# Reading an interface one substitution at a time: a three-helix minibinder on UPF0237 protein GJW-30_1_03633

The target is UPF0237 protein GJW-30_1_03633, and the sequence shown may be one domain of it.

Target sequence: MAKKPAKQAAKPKKSASPDALSGRAILTIIGADRVGIIAGMANTLADANVNILDISQSVIREFFTMIMMVDLAGASVTFEELTVRLNKAGSRLGVRVEIQREEIFKVMHRV

The binder is a 65-residue minibinder made of three helices.

Starting design: NSEEKERIRRLFRREYERFGPRIFLAILKLIIEYLEEQDDEEAEEILEVLEEMYEEMEEELEREQ

The structures and the binding outcomes here all come from a structure prediction model; none was measured, so whether any of these designs really binds is unknown.

In the modelled complex, the binder covers a patch of target strands, the loop at R61 and E62, and a helical stretch that includes F105. Binder helix 1 sets I8, L11 and F12 near target I60, and F19 against I67 and M69. Helix 2 supplies a greasy row, I23, A26, I27, L30, I31 and Y34, running from target I26 and F105 to F63. Charges frame this core: binder E4 and E45 pair with target R61, E37 with R96, and R18 with D54. Each trial below alters the working design, which is the best design so far.

## Trial 1: I8V and E45Q

On helix 1, I8 packs on target I60. On helix 3, E45 forms a salt bridge with target R61. Valine is a shorter aliphatic, and glutamine is an uncharged relative of glutamate. True or false: the double variant would outperform the working design in binding the target?

False; it is predicted to underperform by a wide margin, so the working design stands. V8 only grazes I60, and Q45 keeps a hydrogen bond to R61 but not the salt bridge. Lost packing and lost charge pairing may both matter, and the trial cannot separate them.

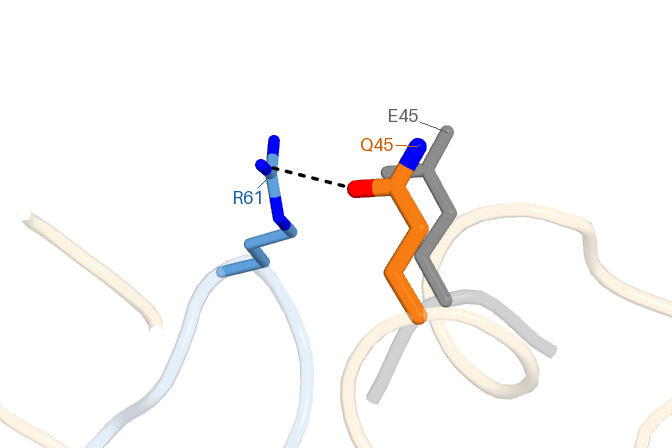
Close-up of E45Q beside target R61, with the old side chain in gray, the new one in orange and the target residue in blue. Each close-up shows one of several predicted models, with close polar atoms joined by dashes; the text goes by what most predictions agree on, which may be fewer bonds.

## Trial 2: I23Y

I23, on helix 2, packs on target I26 and F105. Tyrosine brings a larger, aromatic side chain with a polar hydroxyl. What is the binding consequence of this substitution?

Strongly reduced binding, by prediction, and the working design is unchanged. Y23 still packs on I26 and F105 and even adds E102. The contacts therefore don't explain the loss; tyrosine's extra bulk may be poorly accommodated here.

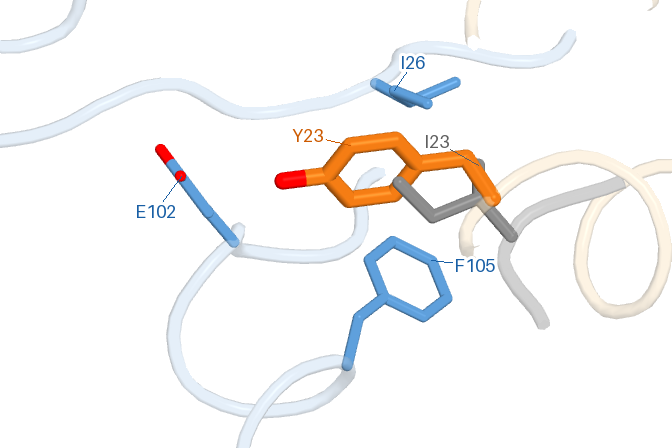
Close-up of I23Y with target residues I26, E102 and F105.

## Trial 3: Y34H

Y34, on helix 2, packs on target I30, G31, F63 and R96, a broad set of contacts for one side chain. Histidine is smaller and more polar. Does the substitution tend to improve or spoil binding to the target?

It is predicted to spoil it badly, and the working design stays. The model cannot place H34 with confidence, so none of the tyrosine's contacts can be counted on. A likely reason is that the smaller ring cannot replace the broad packing of tyrosine.

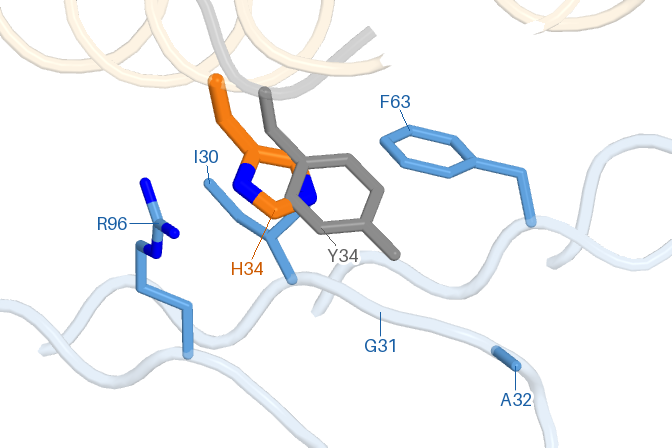
Close-up of Y34H with target residues I30, G31, A32, F63 and R96.

## Trial 4: I46N

I46, on helix 3, packs on target I60 and F63, both hydrophobic. Asparagine is polar. Rank the variant against the working design: which binds the target more strongly?

The working design is predicted to bind far more strongly, and it is kept. N46 has no reliable position in the model. The inference is simple: a polar amide is a poor substitute for an aliphatic chain between isoleucine and phenylalanine.

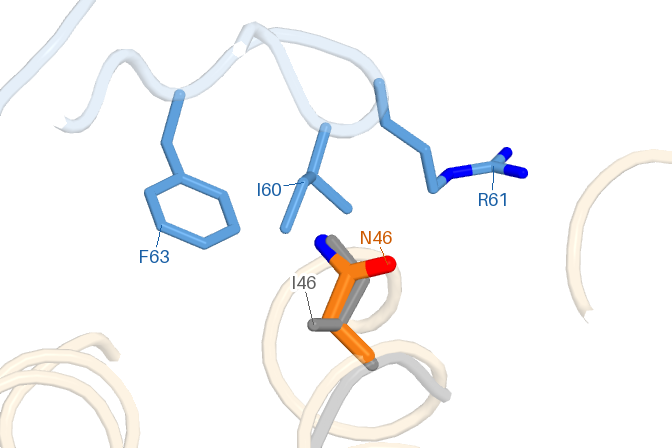
Close-up of I46N with target residues I60, R61 and F63.

## Trial 5: I31L and E42D

I31, on helix 2, packs on target I30. E42, on helix 3, packs on target R61. Both substitutions are conservative: leucine is an isomer of isoleucine, and aspartate is a shorter acid. Is this variant going to bind the target worse?

Yes, much worse, according to the prediction, and the working design remains. Yet L31 still packs on I30, and D42 gains a salt bridge with R61, though it also sits near the like charge of target E62. Elsewhere, F19 picks up I26 while I27 loses it. These contacts don't account for so large a drop, and neither substitution can be blamed alone.

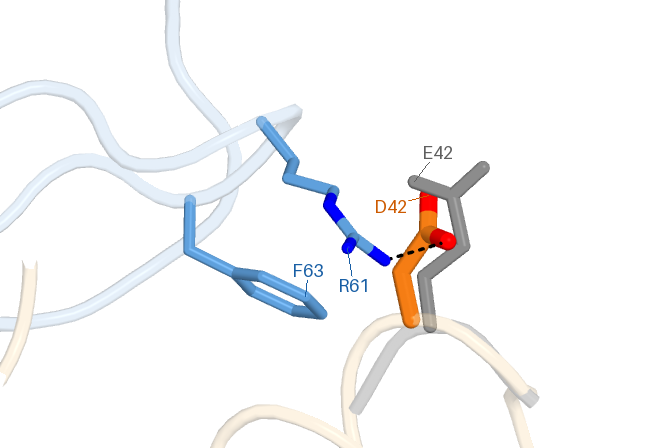
Close-up of E42D with target residues R61 and F63.

## Trial 6: A43E

A43, on helix 3, packs on target F63 with its small methyl group. Glutamate is longer and charged. Is the variant worse at binding the target than the working design?

Yes, it is predicted to be plainly worse, and the working design stays in place. E43 makes only slight contact with R61 and F63. Its neighbors shift too: I46 now packs on R61, and E42 trades its packing there for a hydrogen bond from its own backbone. A charged chain probably suits the surface of F63 less well than a small nonpolar one.

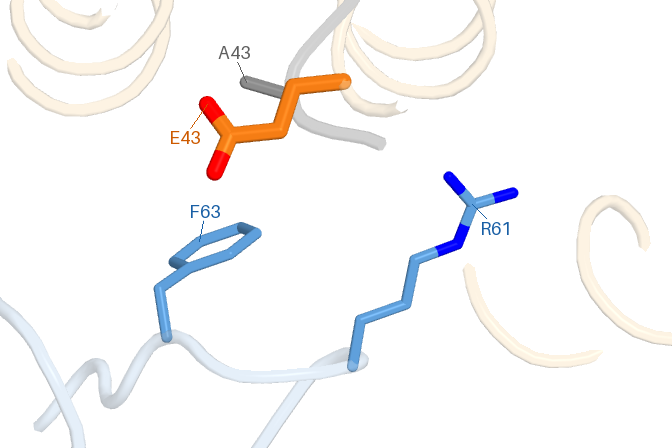
Close-up of A43E with target residues R61 and F63.

## Trial 7: E37D and E45R

E37, on helix 2, forms a salt bridge with target R96; E45, on helix 3, forms one with target R61. The first substitution keeps the charge on a shorter chain, while the second reverses it. True or false: this variant would outperform the working design?

False; a much weaker binder is predicted, and the working design holds. Neither D37 nor R45 is placed confidently, so both salt bridges are lost from view. Arginine at 45 would bring like charge toward R61, a plausible part of the loss, but E37D was changed alongside it.

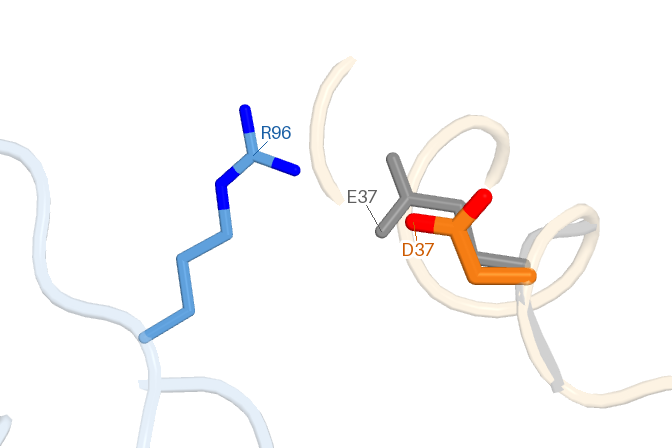
Close-up of E37D with target residue R96.

## Trial 8: I23Y and E42R

I23Y returns, still replacing an isoleucine that packs on target I26 and F105. With it, E42, which packs on target R61, becomes arginine. What is the binding consequence of the pair?

Greatly reduced binding, the model predicts, with no change to the working design. Y23 packs on I26, E102 and F105, and its side chain hydrogen-bonds to the backbone of E102. R42 forms a salt bridge with E62, and its backbone hydrogen-bonds to R61. New polar contacts evidently don't ensure a better prediction. I23Y fell just as clearly alone, so the part played by E42R stays unknown.

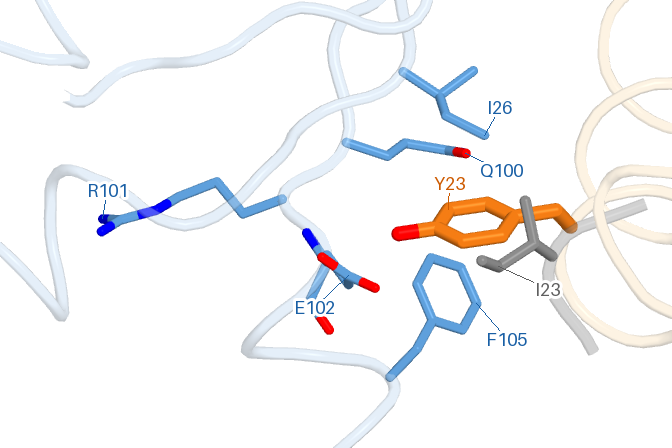
Close-up of I23Y with target residues I26, Q100, R101, E102 and F105.

## Trial 9: I27L and E42M

I27, on helix 2, packs on target I26 and I67, and E42 packs on target R61. Leucine keeps the size but moves the branch; methionine removes the charge. Does this pair tend to improve or spoil binding?

It is predicted to spoil it severely, leaving the working design as it was. L27 keeps I67 but loses I26, and nearby L30 loses T28. M42 still packs on R61. The altered side-chain shape at 27 may disturb the packing, though the pairing leaves this uncertain.

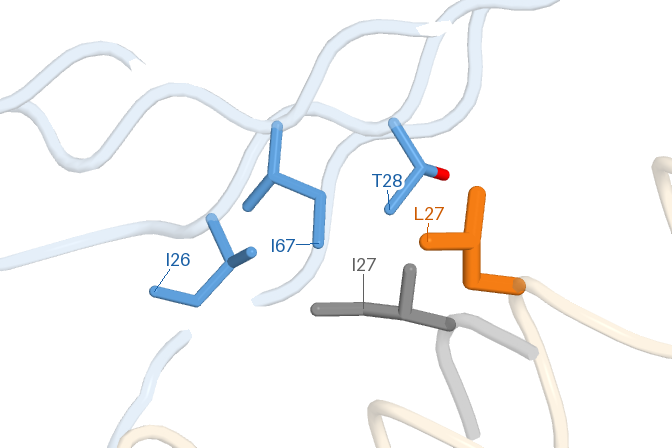
Close-up of I27L with target residues I26, T28 and I67.

## Trial 10: E4R

E4, on helix 1, packs on target R61 and forms a salt bridge with it. Arginine reverses the charge. Which is expected to bind more strongly, the variant or the working design?

The working design, by a large predicted margin, so it stays. R4 has no dependable placement. Here a single substitution isolates the effect: positive charge facing positive R61 should repel where glutamate attracted.

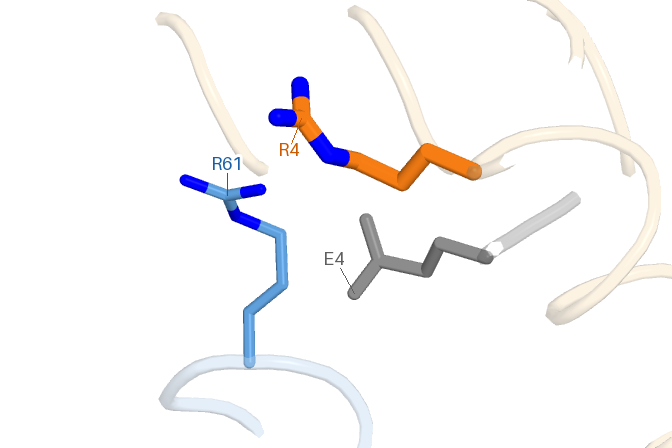
Close-up of E4R with target residue R61.

## Trial 11: F12Y

F12, on helix 1, packs on target I60. Tyrosine keeps the aromatic ring and adds a hydroxyl. Is the variant going to bind the target worse?

No, better: a plain improvement is predicted, and the working design now carries Y12. The contacts only partly help to explain it. Y12 touches I60 and T65 lightly, while I31 gains packing on T65. The hydroxyl may suit a spot that includes a polar threonine.

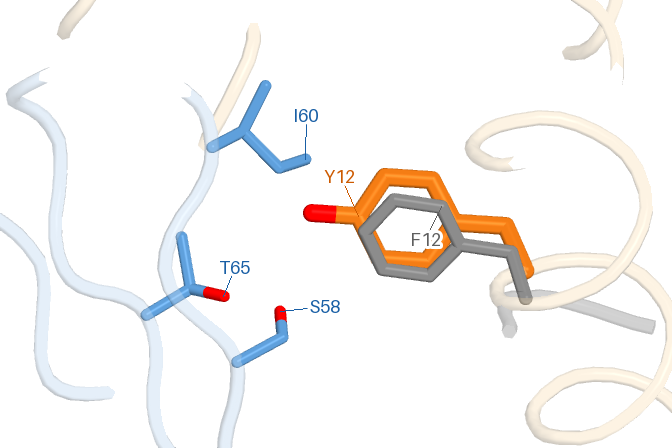
Close-up of F12Y with target residues S58, I60 and T65.

## Trial 12: I27L and Q65W

With Y12 in place, I27 again packs on target I26 and I67. Q65, the binder's last residue, has no steady target contact. Is the variant with leucine at 27 and tryptophan at 65 worse than the working design?

Yes, far worse by prediction, and the Y12 design is retained. L27 packs on T28 and I67 but again loses I26. W65 finds no steady contact either. Other residues gain some, including a Y12 hydrogen bond to T65, but E4 loses its packing on R61. Leucine's shape at 27 remains a suspect, not a proven cause.

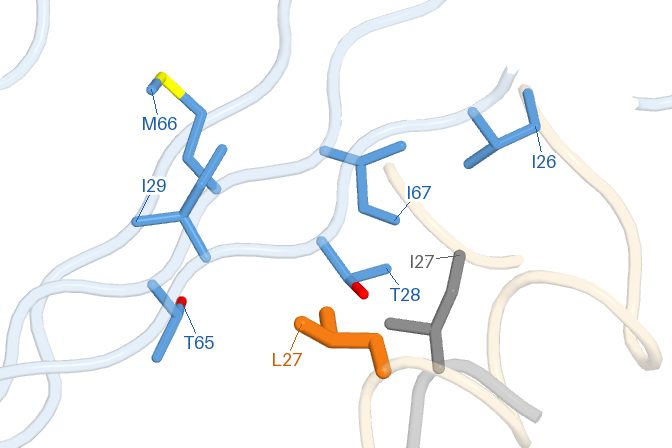
Close-up of I27L with target residues I26, T28, I29, T65, M66 and I67.

## Trial 13: I23Y beside Y12

I23 still packs on target I26 and F105, and tyrosine is tried there in the new background. True or false: it would now outperform the working design?

False; the prediction is again a large loss, and the working design keeps I23. Y23 packs on I26, E102 and F105, as it did before Y12 arrived. The added contact with E102 still brings no predicted benefit, which fits the idea that the larger polar ring is ill suited here.

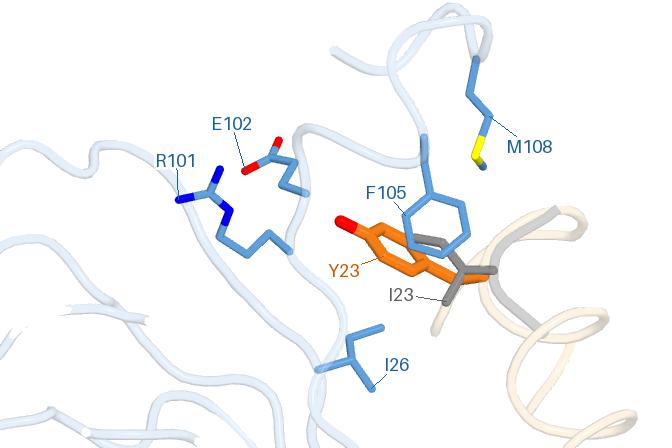
Close-up of I23Y with target residues I26, R101, E102, F105 and M108.

## Trial 14: E15N

E15, on helix 1, hydrogen-bonds to target S56. Asparagine is shorter and neutral but can still hydrogen-bond. What is the consequence for binding?

Plainly reduced binding is predicted, so E15 stays in the working design. N15 retains the bond to S56, L11 gains packing on I60, and Y12 both packs on and hydrogen-bonds to T65. The contact picture looks no poorer, so it doesn't explain the result.

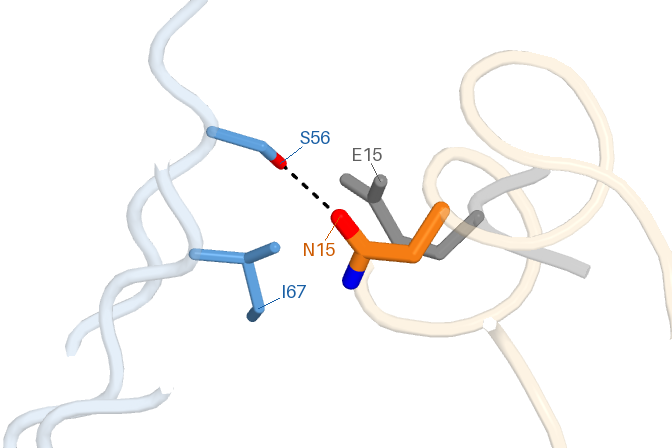
Close-up of E15N with target residues S56 and I67.

## Trial 15: L30F and E42D

L30, on helix 2, packs on target T28 and E98. E42, on helix 3, packs on R61 but lies near the like charge of E62. Phenylalanine adds an aromatic ring; aspartate shortens the acid. Does the pair tend to improve or spoil binding?

It is predicted to improve it plainly, and both substitutions enter the working design. F30 packs on T28, I30, R96, V97 and E98, a much wider footprint. D42 packs on R61 and E62 and gains a salt bridge with R61, with E62's like charge still close. The broader aromatic surface probably helps, but the pair shares the credit.

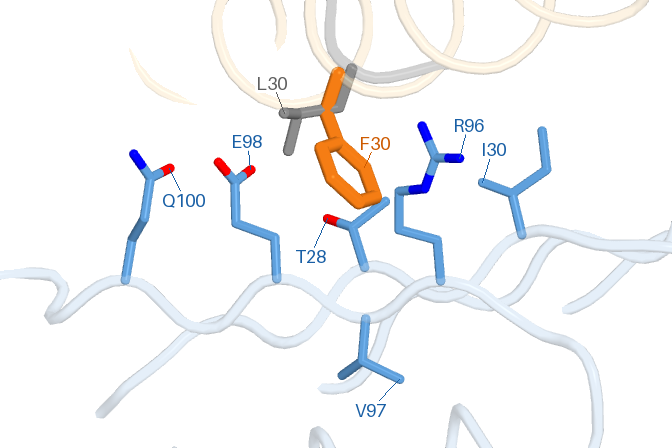
Close-up of L30F with target residues T28, I30, R96, V97, E98 and Q100.

## Trial 16: R7K and E15N

R7, on helix 1, lightly touches target V59, while E15 hydrogen-bonds to S56. Lysine keeps the positive charge at 7, and asparagine returns at 15. Which is expected to bind more strongly, this variant or the working design?

The working design, with a plain predicted advantage, so neither substitution is kept. K7 has no steady contact. N15 holds S56 and adds packing on I67, but I27 loses I26, D42 loses E62, and E45 loses its packing on R61. Those losses may contribute; E15N also fell when tried alone.

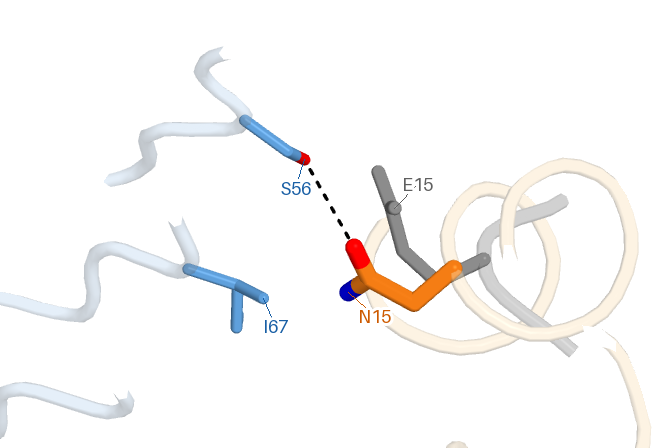
Close-up of E15N with target residues S56 and I67.

## The design that remains

The best design overall is the one reached with L30F and E42D, which also carries F12Y. It is predicted to bind far better than the starting design, and its modelled interface is confident.

Final design: NSEEKERIRRLYRREYERFGPRIFLAILKFIIEYLEEQDDEDAEEILEVLEEMYEEMEEELEREQ

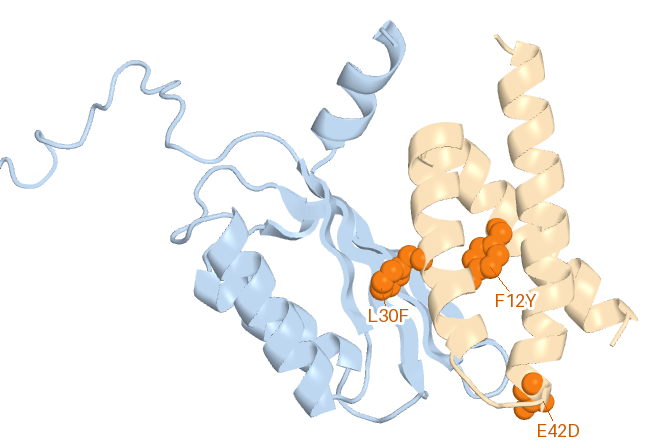
The whole final complex, with the target in pale blue, the binder in pale orange and the side chains that differ from the start as orange spheres.

## What this target wants from a binder

The predictions favor a nonpolar core ringed by matched charges. At position 23, they favor isoleucine against target I26 and F105; tyrosine fell every time, even with extra contacts. Isoleucine also looks preferable at 27, although leucine was tried only in pairs. Position 30 appears to welcome a broad aromatic across T28, I30 and R96 to E98, with E42D sharing that credit. Y34 should stay large and aromatic, I46 aliphatic, and A43 small. At 12, tyrosine is favored over phenylalanine.

Around target R61, the predictions favor acids at 4 and 45, with the clearest evidence at 4, where reversing the charge was costly on its own. Aspartate at 42 is compatible with the best design, despite nearby E62. Glutamate at 37 suits R96, though its replacement was never isolated. Glutamate at 15 is preferred to asparagine for reasons the contacts don't reveal.

What to avoid, then, is positive charge at position 4 facing R61, polar or charged groups where I46 and A43 meet F63, and the assumption that more contacts mean stronger predicted binding.